The target was a bacterial KTSC domain-containing protein, with the sequence MSDTYIIEVSSQAAGIVVRDPGGYRFFAASHRFNPMEGQLFRNAREAERAAFQFAQGIQAVVTP

The starting design was an 82-residue minibinder: MSKKERKMIKRLVEVLGQLIKNFKSNKKNAKKALKEAKANKEEMDPEDYKDYVKYLKAFIKRMKRNIKIQKKFLKENKKALQ

Modelled complex:
Amino acid sequence: MSDTYIIEVSSQAAGIVVRDPGGYRFFAASHRFNPMEGQLFRNAREAERAAFQFAQGIQAVVTP
Amino acid sequence: MSKKERKMIKRLVEVLGQLIKNFKSNKKNAKKALKEAKANKEEMDPEDYKDYVKYLKAFIKRMKRNIKIQKKFLKENKKALQ
């Protein structure tokens, strides 16, 4: 199981990433993160960063 | 098995359960969308209809495959906790 990582945001599971030939593939654990389903990342850290940024982007954006 | 390893496997079992539930919901929603598209075929551009149906069918296949794979992985990890 050496190439599977849990991706968490705010102590909730966003999904997992699993090593495949193209990189680390994201599988969403909830509807919230479905737009990220199937995305490839270089490593688990990149996927975690992307999930965090995605969760931040769901909140309302205040523009000047 | 170390205490830390056992804790990680327990968490993975929880997350895999959430994944499988999400995949089943996604599959169900896609099947509903496919039925709705077929019912509204005459109101769609023929090329858009063809592409959308192809997309939905492929998506349903992916969800079925994902469920199968992750259920096997879940069983393996639950067995490791015995």

All structures and binding outcomes described here were computed, and none was measured.

The binder's first helix made most of the contacts. Its Arg11, Leu12 and Val15 lay against target Ile6, with Arg11 also forming a salt bridge to target Glu8. Further along, binder Leu19 and Phe23 met the strand surface around target Phe27, while binder Asn22 and Asn26 hydrogen-bonded to the adjoining loop and helix. From the binder's second helix, Asn66 touched target Phe27 and Phe73 touched target Thr4. Each trial made substitutions in the binder's parent sequence, meaning the best design up to that point.

## Trial 1

For the Leu19Asn and Phe23Tyr variant, binding was expected to be far weaker than the parent's. Binder Leu19 had nestled among target Gly15, Ile16, Phe27, Ala28 and Ala29, with binder Phe23 also against that Phe27. The variant could not be placed reliably on the target. A polar amide probably suited this nonpolar patch poorly, although the two substitutions were not separated.

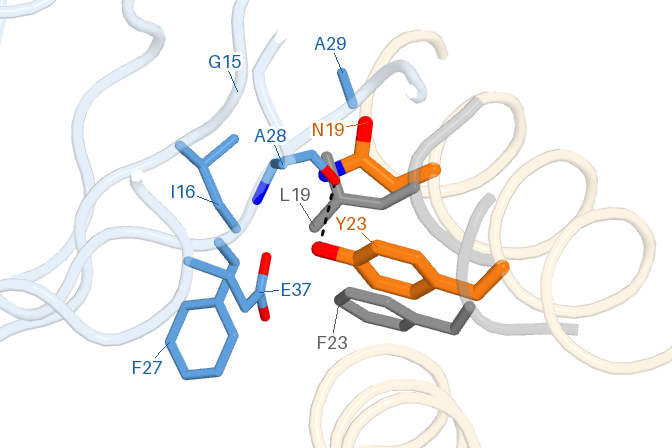
Leu19Asn and Phe23Tyr near target Ile16, Phe27, Ala28 and Ala29, with old side chains in gray, new ones in orange and target residues in blue. Only one of the repeated predictions is pictured each time, with dashes for its possible hydrogen bonds; the text counts only contacts that most of the models share.

## Trial 2

When Gln18Met was introduced, predicted binding declined sharply. Binder Gln18 had only grazed target Ala13 and Ala29, yet with methionine no dependable complex emerged. Such light contacts did not explain so large a loss.

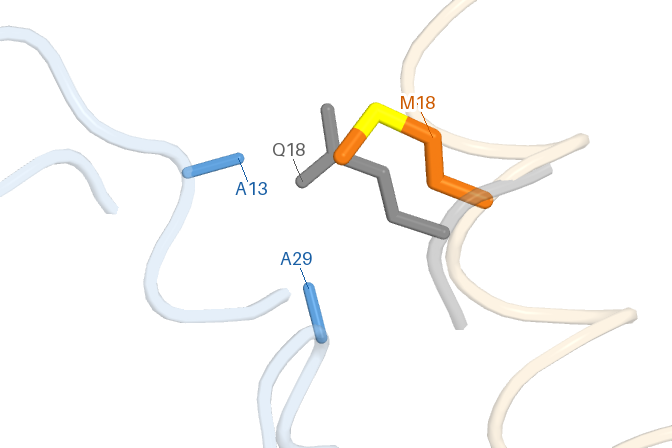
Gln18Met beside target Ala13 and Ala29.

## Trial 3

The binder was modified by Leu16Trp, and its modelled affinity fell steeply. Binder Leu16 had just brushed target Ile16, and the variant had no well-defined binding position. The bulky indole may have crowded the interface or disturbed the binder's own helix packing.

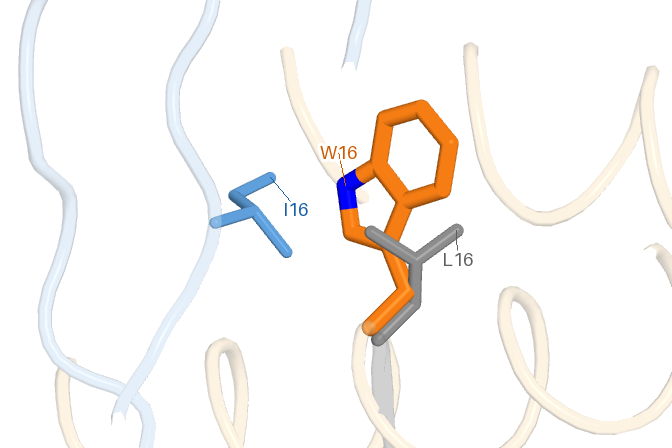
Leu16Trp beside target Ile16.

## Trial 4

With Leu19His and Phe73Val, computed affinity decreased greatly relative to the parent. The docking became uncertain. Histidine put a polar ring where binder leucine had fitted the target's nonpolar strands, and valine shortened the side chain that had reached target Thr4. Either could have contributed.

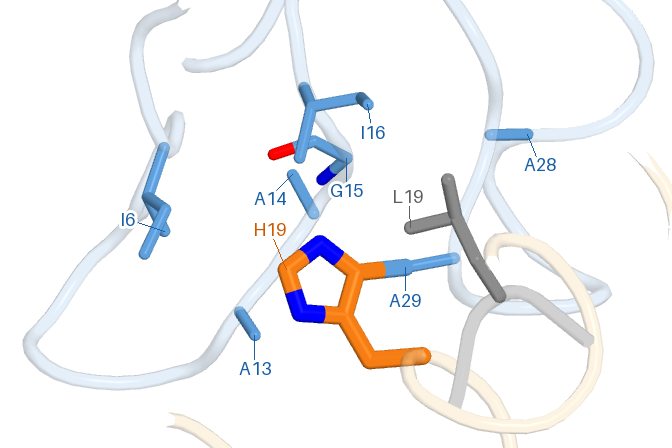
Leu19His among target Gly15, Ile16, Ala28, Ala29 and their neighbours.

## Trial 5

Leu16Asn with Phe23Tyr was predicted to be a roughly neutral change. Binder Asn16 skimmed target Ile16 as leucine had. Binder Tyr23 kept the contact with target Phe27, leaned on target Glu37, and hydrogen-bonded to both that glutamate and the target's Ala28 backbone. Binder Asn66 also bonded to target Glu37, and binder Phe73 reached target Val18.

The extra contacts brought no net gain, so the parent was kept. Tyrosine's acceptability here pointed to Leu19Asn as the likelier cause of the loss in trial 1.

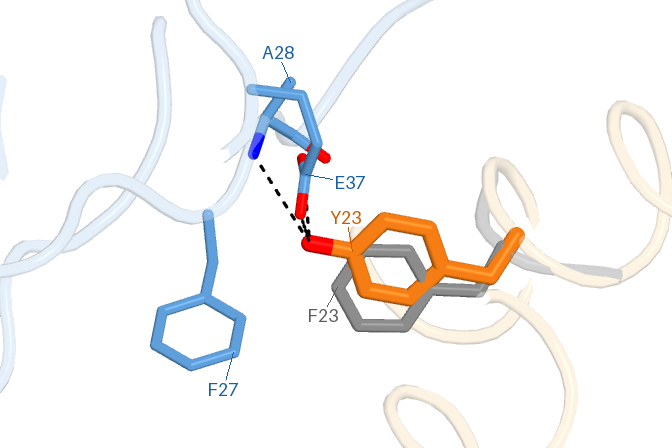
Phe23Tyr with target Phe27, Ala28 and Glu37.

## Trial 6

Taken together, Leu12Phe, Gln18Val and Phe23Trp were predicted to bind the target much less tightly than the parent. No trustworthy arrangement was found. The binder side chains against target Ile6 and Phe27 had both grown, and valine, which favors helices less, had replaced glutamine. Crowding was plausible, but no single substitution could be blamed.

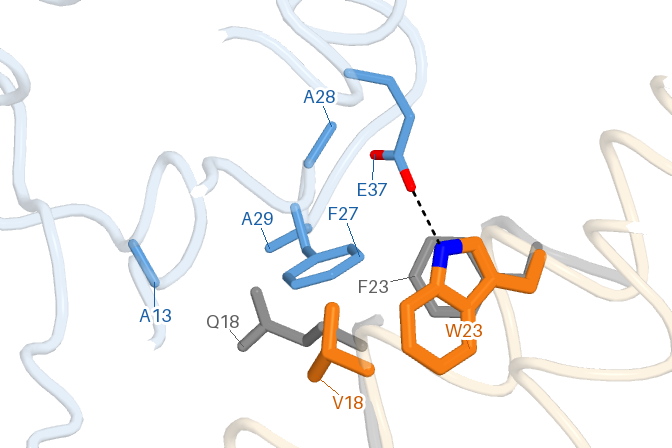
Phe23Trp and Gln18Val near target Ala13, Phe27, Ala29 and Glu37.

## Trial 7

For the Asn22Tyr variant, expected binding was far weaker than the parent's. Binder Asn22 had hydrogen-bonded to the target backbone at Ala28, Ser30 and His31 and to target Asn34, while resting against target Ala29 and Ser30. The tyrosine variant found no convincing position. A compact amide can both donate and accept hydrogen bonds close to the helix, and a long aromatic side chain presumably could not reproduce that geometry.

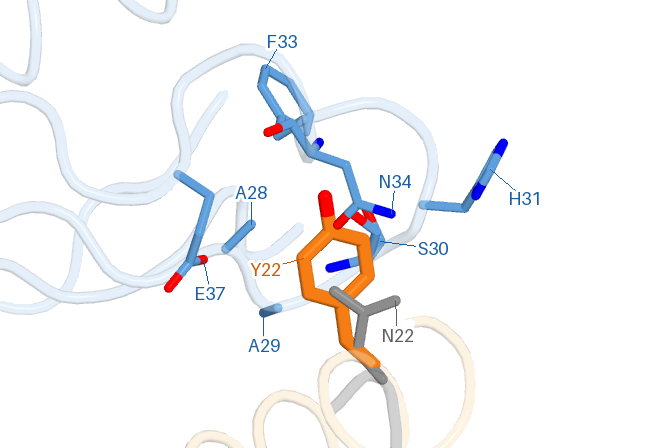
Asn22Tyr, laid onto the parent's pose, with target Ala28, Ala29, Ser30, His31 and Asn34.

## Trial 8

When Phe23Ala, Ser25Asp and Asn66Ser were introduced, modelled binding declined. Binder Ala23 lost the contact with target Phe27, whereas binder Ser66 retained its own. Binder position 25 made no lasting contact before or after, and binder Met63 newly met target Glu37. Losing the ring at position 23 was the most apparent explanation, though it was not tested alone.

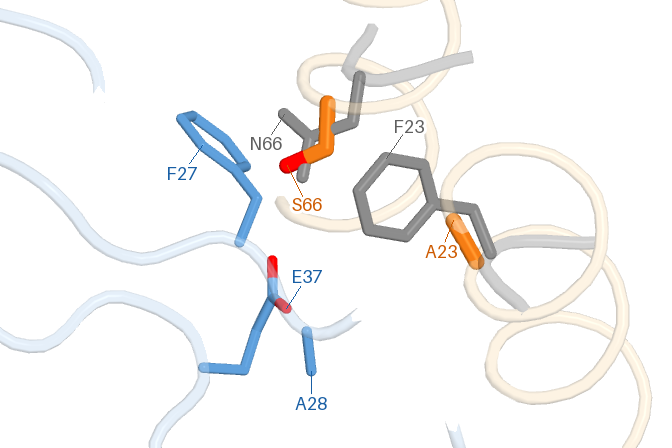
Asn66Ser and Phe23Ala near target Phe27, Ala28 and Glu37.

## Trial 9

The binder was modified by Val15Trp, Leu19Val and Asn66Lys, and its predicted affinity fell a long way. Its placement became unreliable. Tryptophan may have been too large for the spot binder Val15 had occupied against target Ile6 and Ala13. The set also shortened binder residue 19 and put a charge beside target Phe27, so the cause remained unresolved.

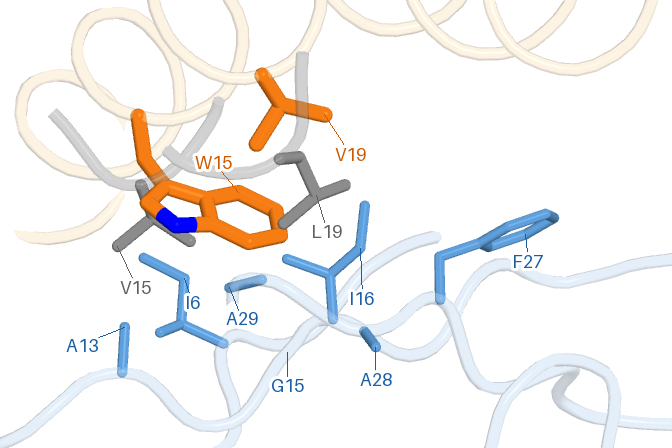
Val15Trp and Leu19Val near target Ile6, Ala13, Ile16 and Phe27.

## Trial 10

With Glu76Ala, computed affinity about matched the parent's. Neither side chain held a steady contact with the target. A hydrogen bond appeared between binder Asn66 and target Glu37, again without evident benefit, and the substitution was not kept.

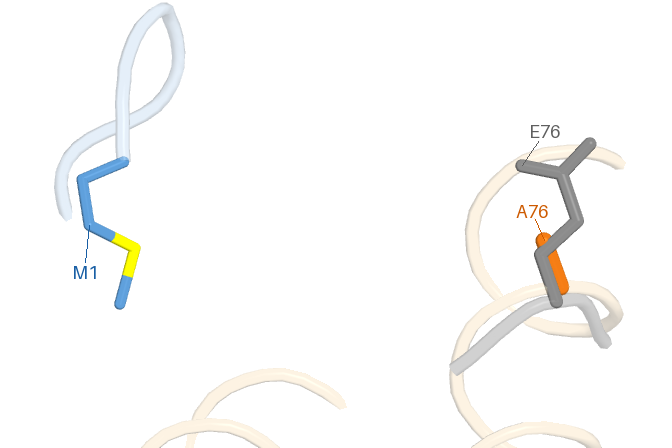
Glu76Ala with target Met1.

## Trial 11

Glu47Lys with Gln70Arg was predicted to give a better binder. Binder position 47 stayed clear of the target. Binder Gln70 had lightly touched target Ile16, and the longer arginine also brushed target Val18 and Phe27. Its reach may have helped, as may the added positive charge facing a target with acidic residues at the site, but these faint contacts did not settle the matter. Both substitutions entered the parent sequence.

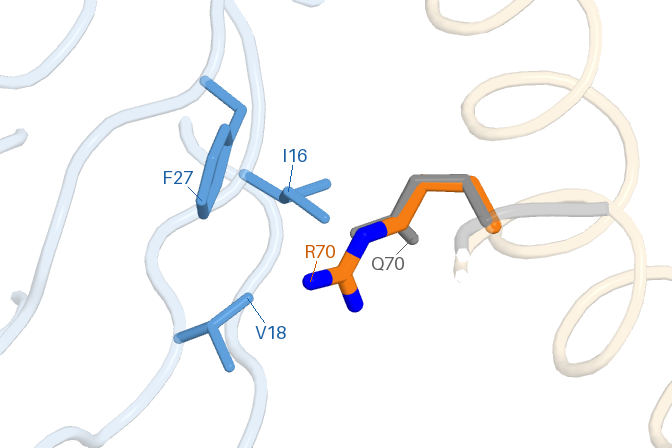
Gln70Arg with target Ile16, Val18 and Phe27.

## Trial 12

Together, Leu19Ile and Phe73Tyr were expected to bind much less tightly than the new parent. Binder Ile19 still met target Ile16, Phe27 and Ala29 but no longer Ala28. Binder Tyr73 stayed on target Thr4, and binder Phe23 gained contact with target Glu37. These modest shifts hardly accounted for the drop. Leucine's shape may have mattered as well as its hydrophobicity, though the new hydroxyl at position 73 could not be excluded.

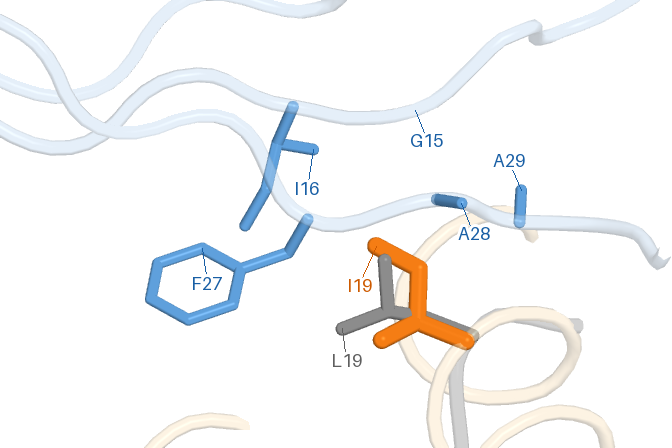
Leu19Ile with target Gly15, Ile16, Phe27, Ala28 and Ala29.

## Trial 13

For the Asn66Ile variant, predicted binding was on par with the parent's. Binder isoleucine lay against target Phe27 as asparagine had, so a more hydrophobic side chain offered no clear advantage, and it was not kept. Binder Phe23 picked up target Glu37, while binder Leu19 slipped off target Ala28. That suggested the same lost contact was insufficient to explain trial 12.

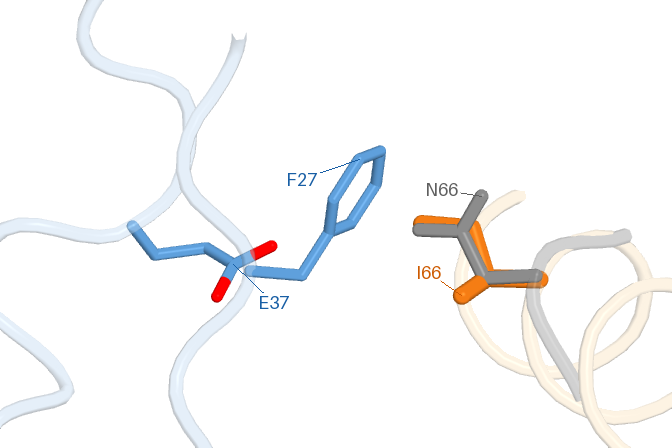
Asn66Ile with target Phe27 and Glu37.

## Trial 14

When Met8Phe was introduced, modelled binding improved. Binder Met8 had made no persistent contact, but phenylalanine settled against target Met1 and Ile6. The rigid ring probably extended the nonpolar cover that binder Leu12 and Val15 already gave target Ile6. This gain belonged to a single substitution, which was carried forward.

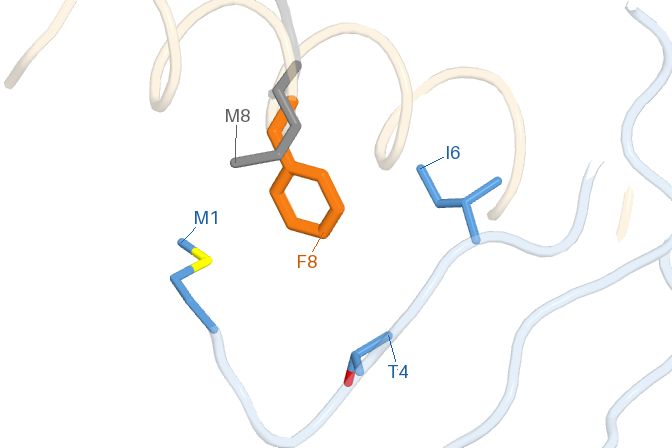
Met8Phe with target Met1, Thr4 and Ile6.

## Trial 15

The binder was modified by Asp48Glu, Arg62Tyr and Asn66Gln, and its computed affinity rose. Binder Arg62 had not engaged the target, whereas tyrosine both rested on target Glu37 and hydrogen-bonded to it. Binder Asn66, by then only skimming target Phe27 and Glu37, gave way to a longer glutamine that sat against that Phe27. Binder position 48 remained out of contact.

Binder Phe23 also closed on target Glu37, and binder Arg70 on target Phe27. A snugger fit around these target residues probably explained the gain, though the credit could not be divided. All three substitutions joined the parent sequence.

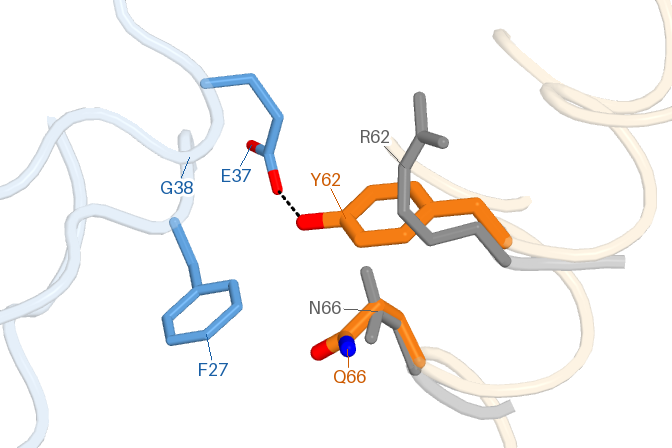
Arg62Tyr and Asn66Gln with target Phe27, Glu37 and Gly38.

## Trial 16

With Arg11Ile and Val15Leu, predicted affinity decreased greatly. Binder Ile11 still lay on target Ile6, but the salt bridge to target Glu8 was gone. Binder Leu15 kept valine's contacts with target Ile6 and Ala13 and added Ile16. The missing charge pair, crowding by leucine, or both may have outweighed that addition.

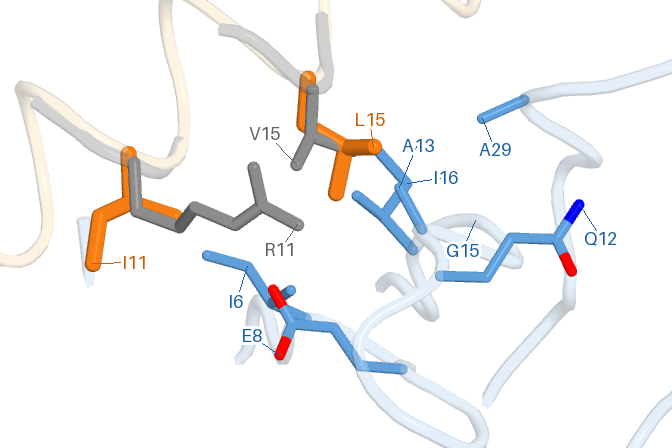
Val15Leu and Arg11Ile near target Ile6, Glu8, Ala13 and Ile16.

## Trial 17

Leu16Glu with Phe23Leu was expected to make a much worse binder. Binder Glu16 lost the light touch on target Ile16. Binder Leu23 left target Phe27 and only grazed target Glu37, and binder Arg70 also came away from that Phe27. As in trial 8, removing the ring at position 23 accompanied a decline, although a negative charge near the nonpolar strands may also have hurt.

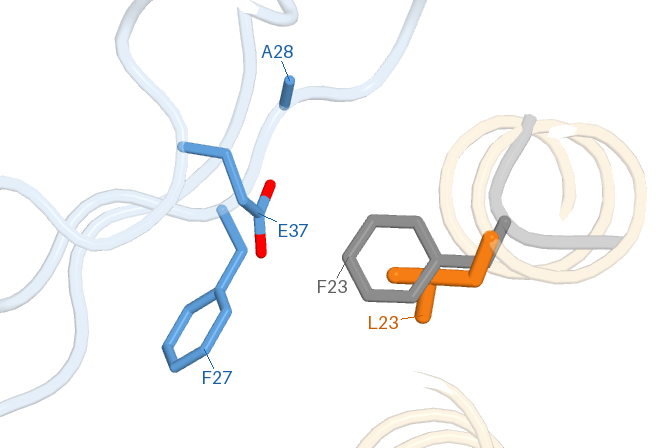
Phe23Leu with target Phe27, Ala28 and Glu37.

## Trial 18

In combination, Val15His, Asn26Ser and Tyr62Arg were predicted to bind far less tightly than the parent. No reliable complex was obtained. The set put a larger, polar ring against target Ile6 and Ala13, shortened the binder side chain that had bonded to target Asn34, and removed the tyrosine on target Glu37. Their separate effects could not be told apart.

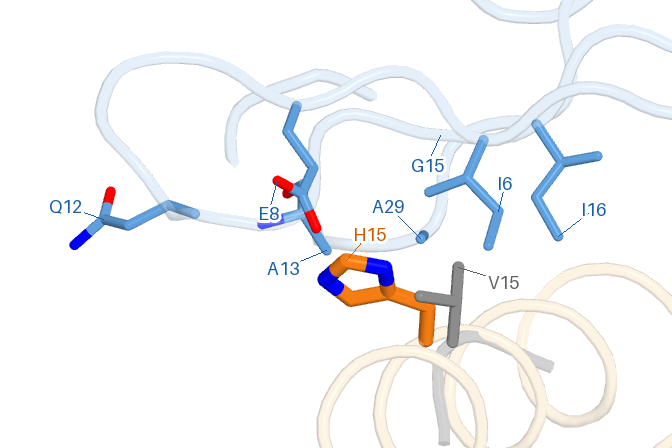
Val15His near target Ile6, Glu8, Ala13 and Ile16.

## The final design

The best design came from trial 15 and carried Met8Phe, Glu47Lys, Asp48Glu, Arg62Tyr, Asn66Gln and Gln70Arg. It was predicted to bind far better than the starting design, with a confidently modelled interface.

Its sequence was MSKKERKFIKRLVEVLGQLIKNFKSNKKNAKKALKEAKANKEEMDPKEYKDYVKYLKAFIKYMKRQIKIRKKFLKENKKALQ

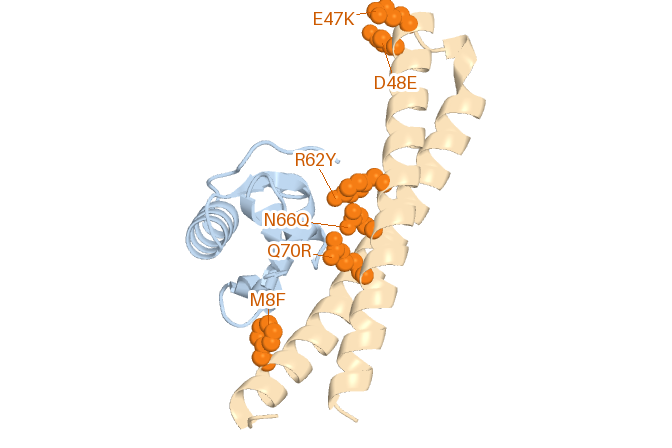
The final complex, with the target in pale blue, the binder in pale orange and side chains that differ from the start as orange spheres.

## What this target wants

The predictions favored nonpolar cover of the target's strands, bordered by well-placed polar groups. Target Ile6 was best served by binder Phe8, Leu12 and a small Val15, with binder Arg11 pairing with target Glu8. The patch around target Ile16, Phe27 and Ala29 favored leucine at binder position 19. Every variant that replaced Val15 or Leu19 fared much worse, though always alongside other substitutions.

The target's Ala28 to Asn34 stretch favored the compact amide of binder Asn22, accompanied by Asn26. Around target Phe27 and Glu37, the predictions favored phenylalanine or tyrosine at binder position 23, supported by Tyr62, Gln66 and Arg70 from the second helix. Binder position 66 accepted either a polar or a nonpolar side chain, and binder Phe73 remained on target Thr4.

The predictions argued against tryptophan at binder position 16, methionine at 18 and tyrosine at 22, each damaging alone. Less directly, they disfavored enlarging position 15, making 19 polar, or removing the charge at 11 or the ring at 23. Extra contacts did not guarantee better predicted binding, and the gains came from substitutions around the edges that left the first helix's original contact residues in place.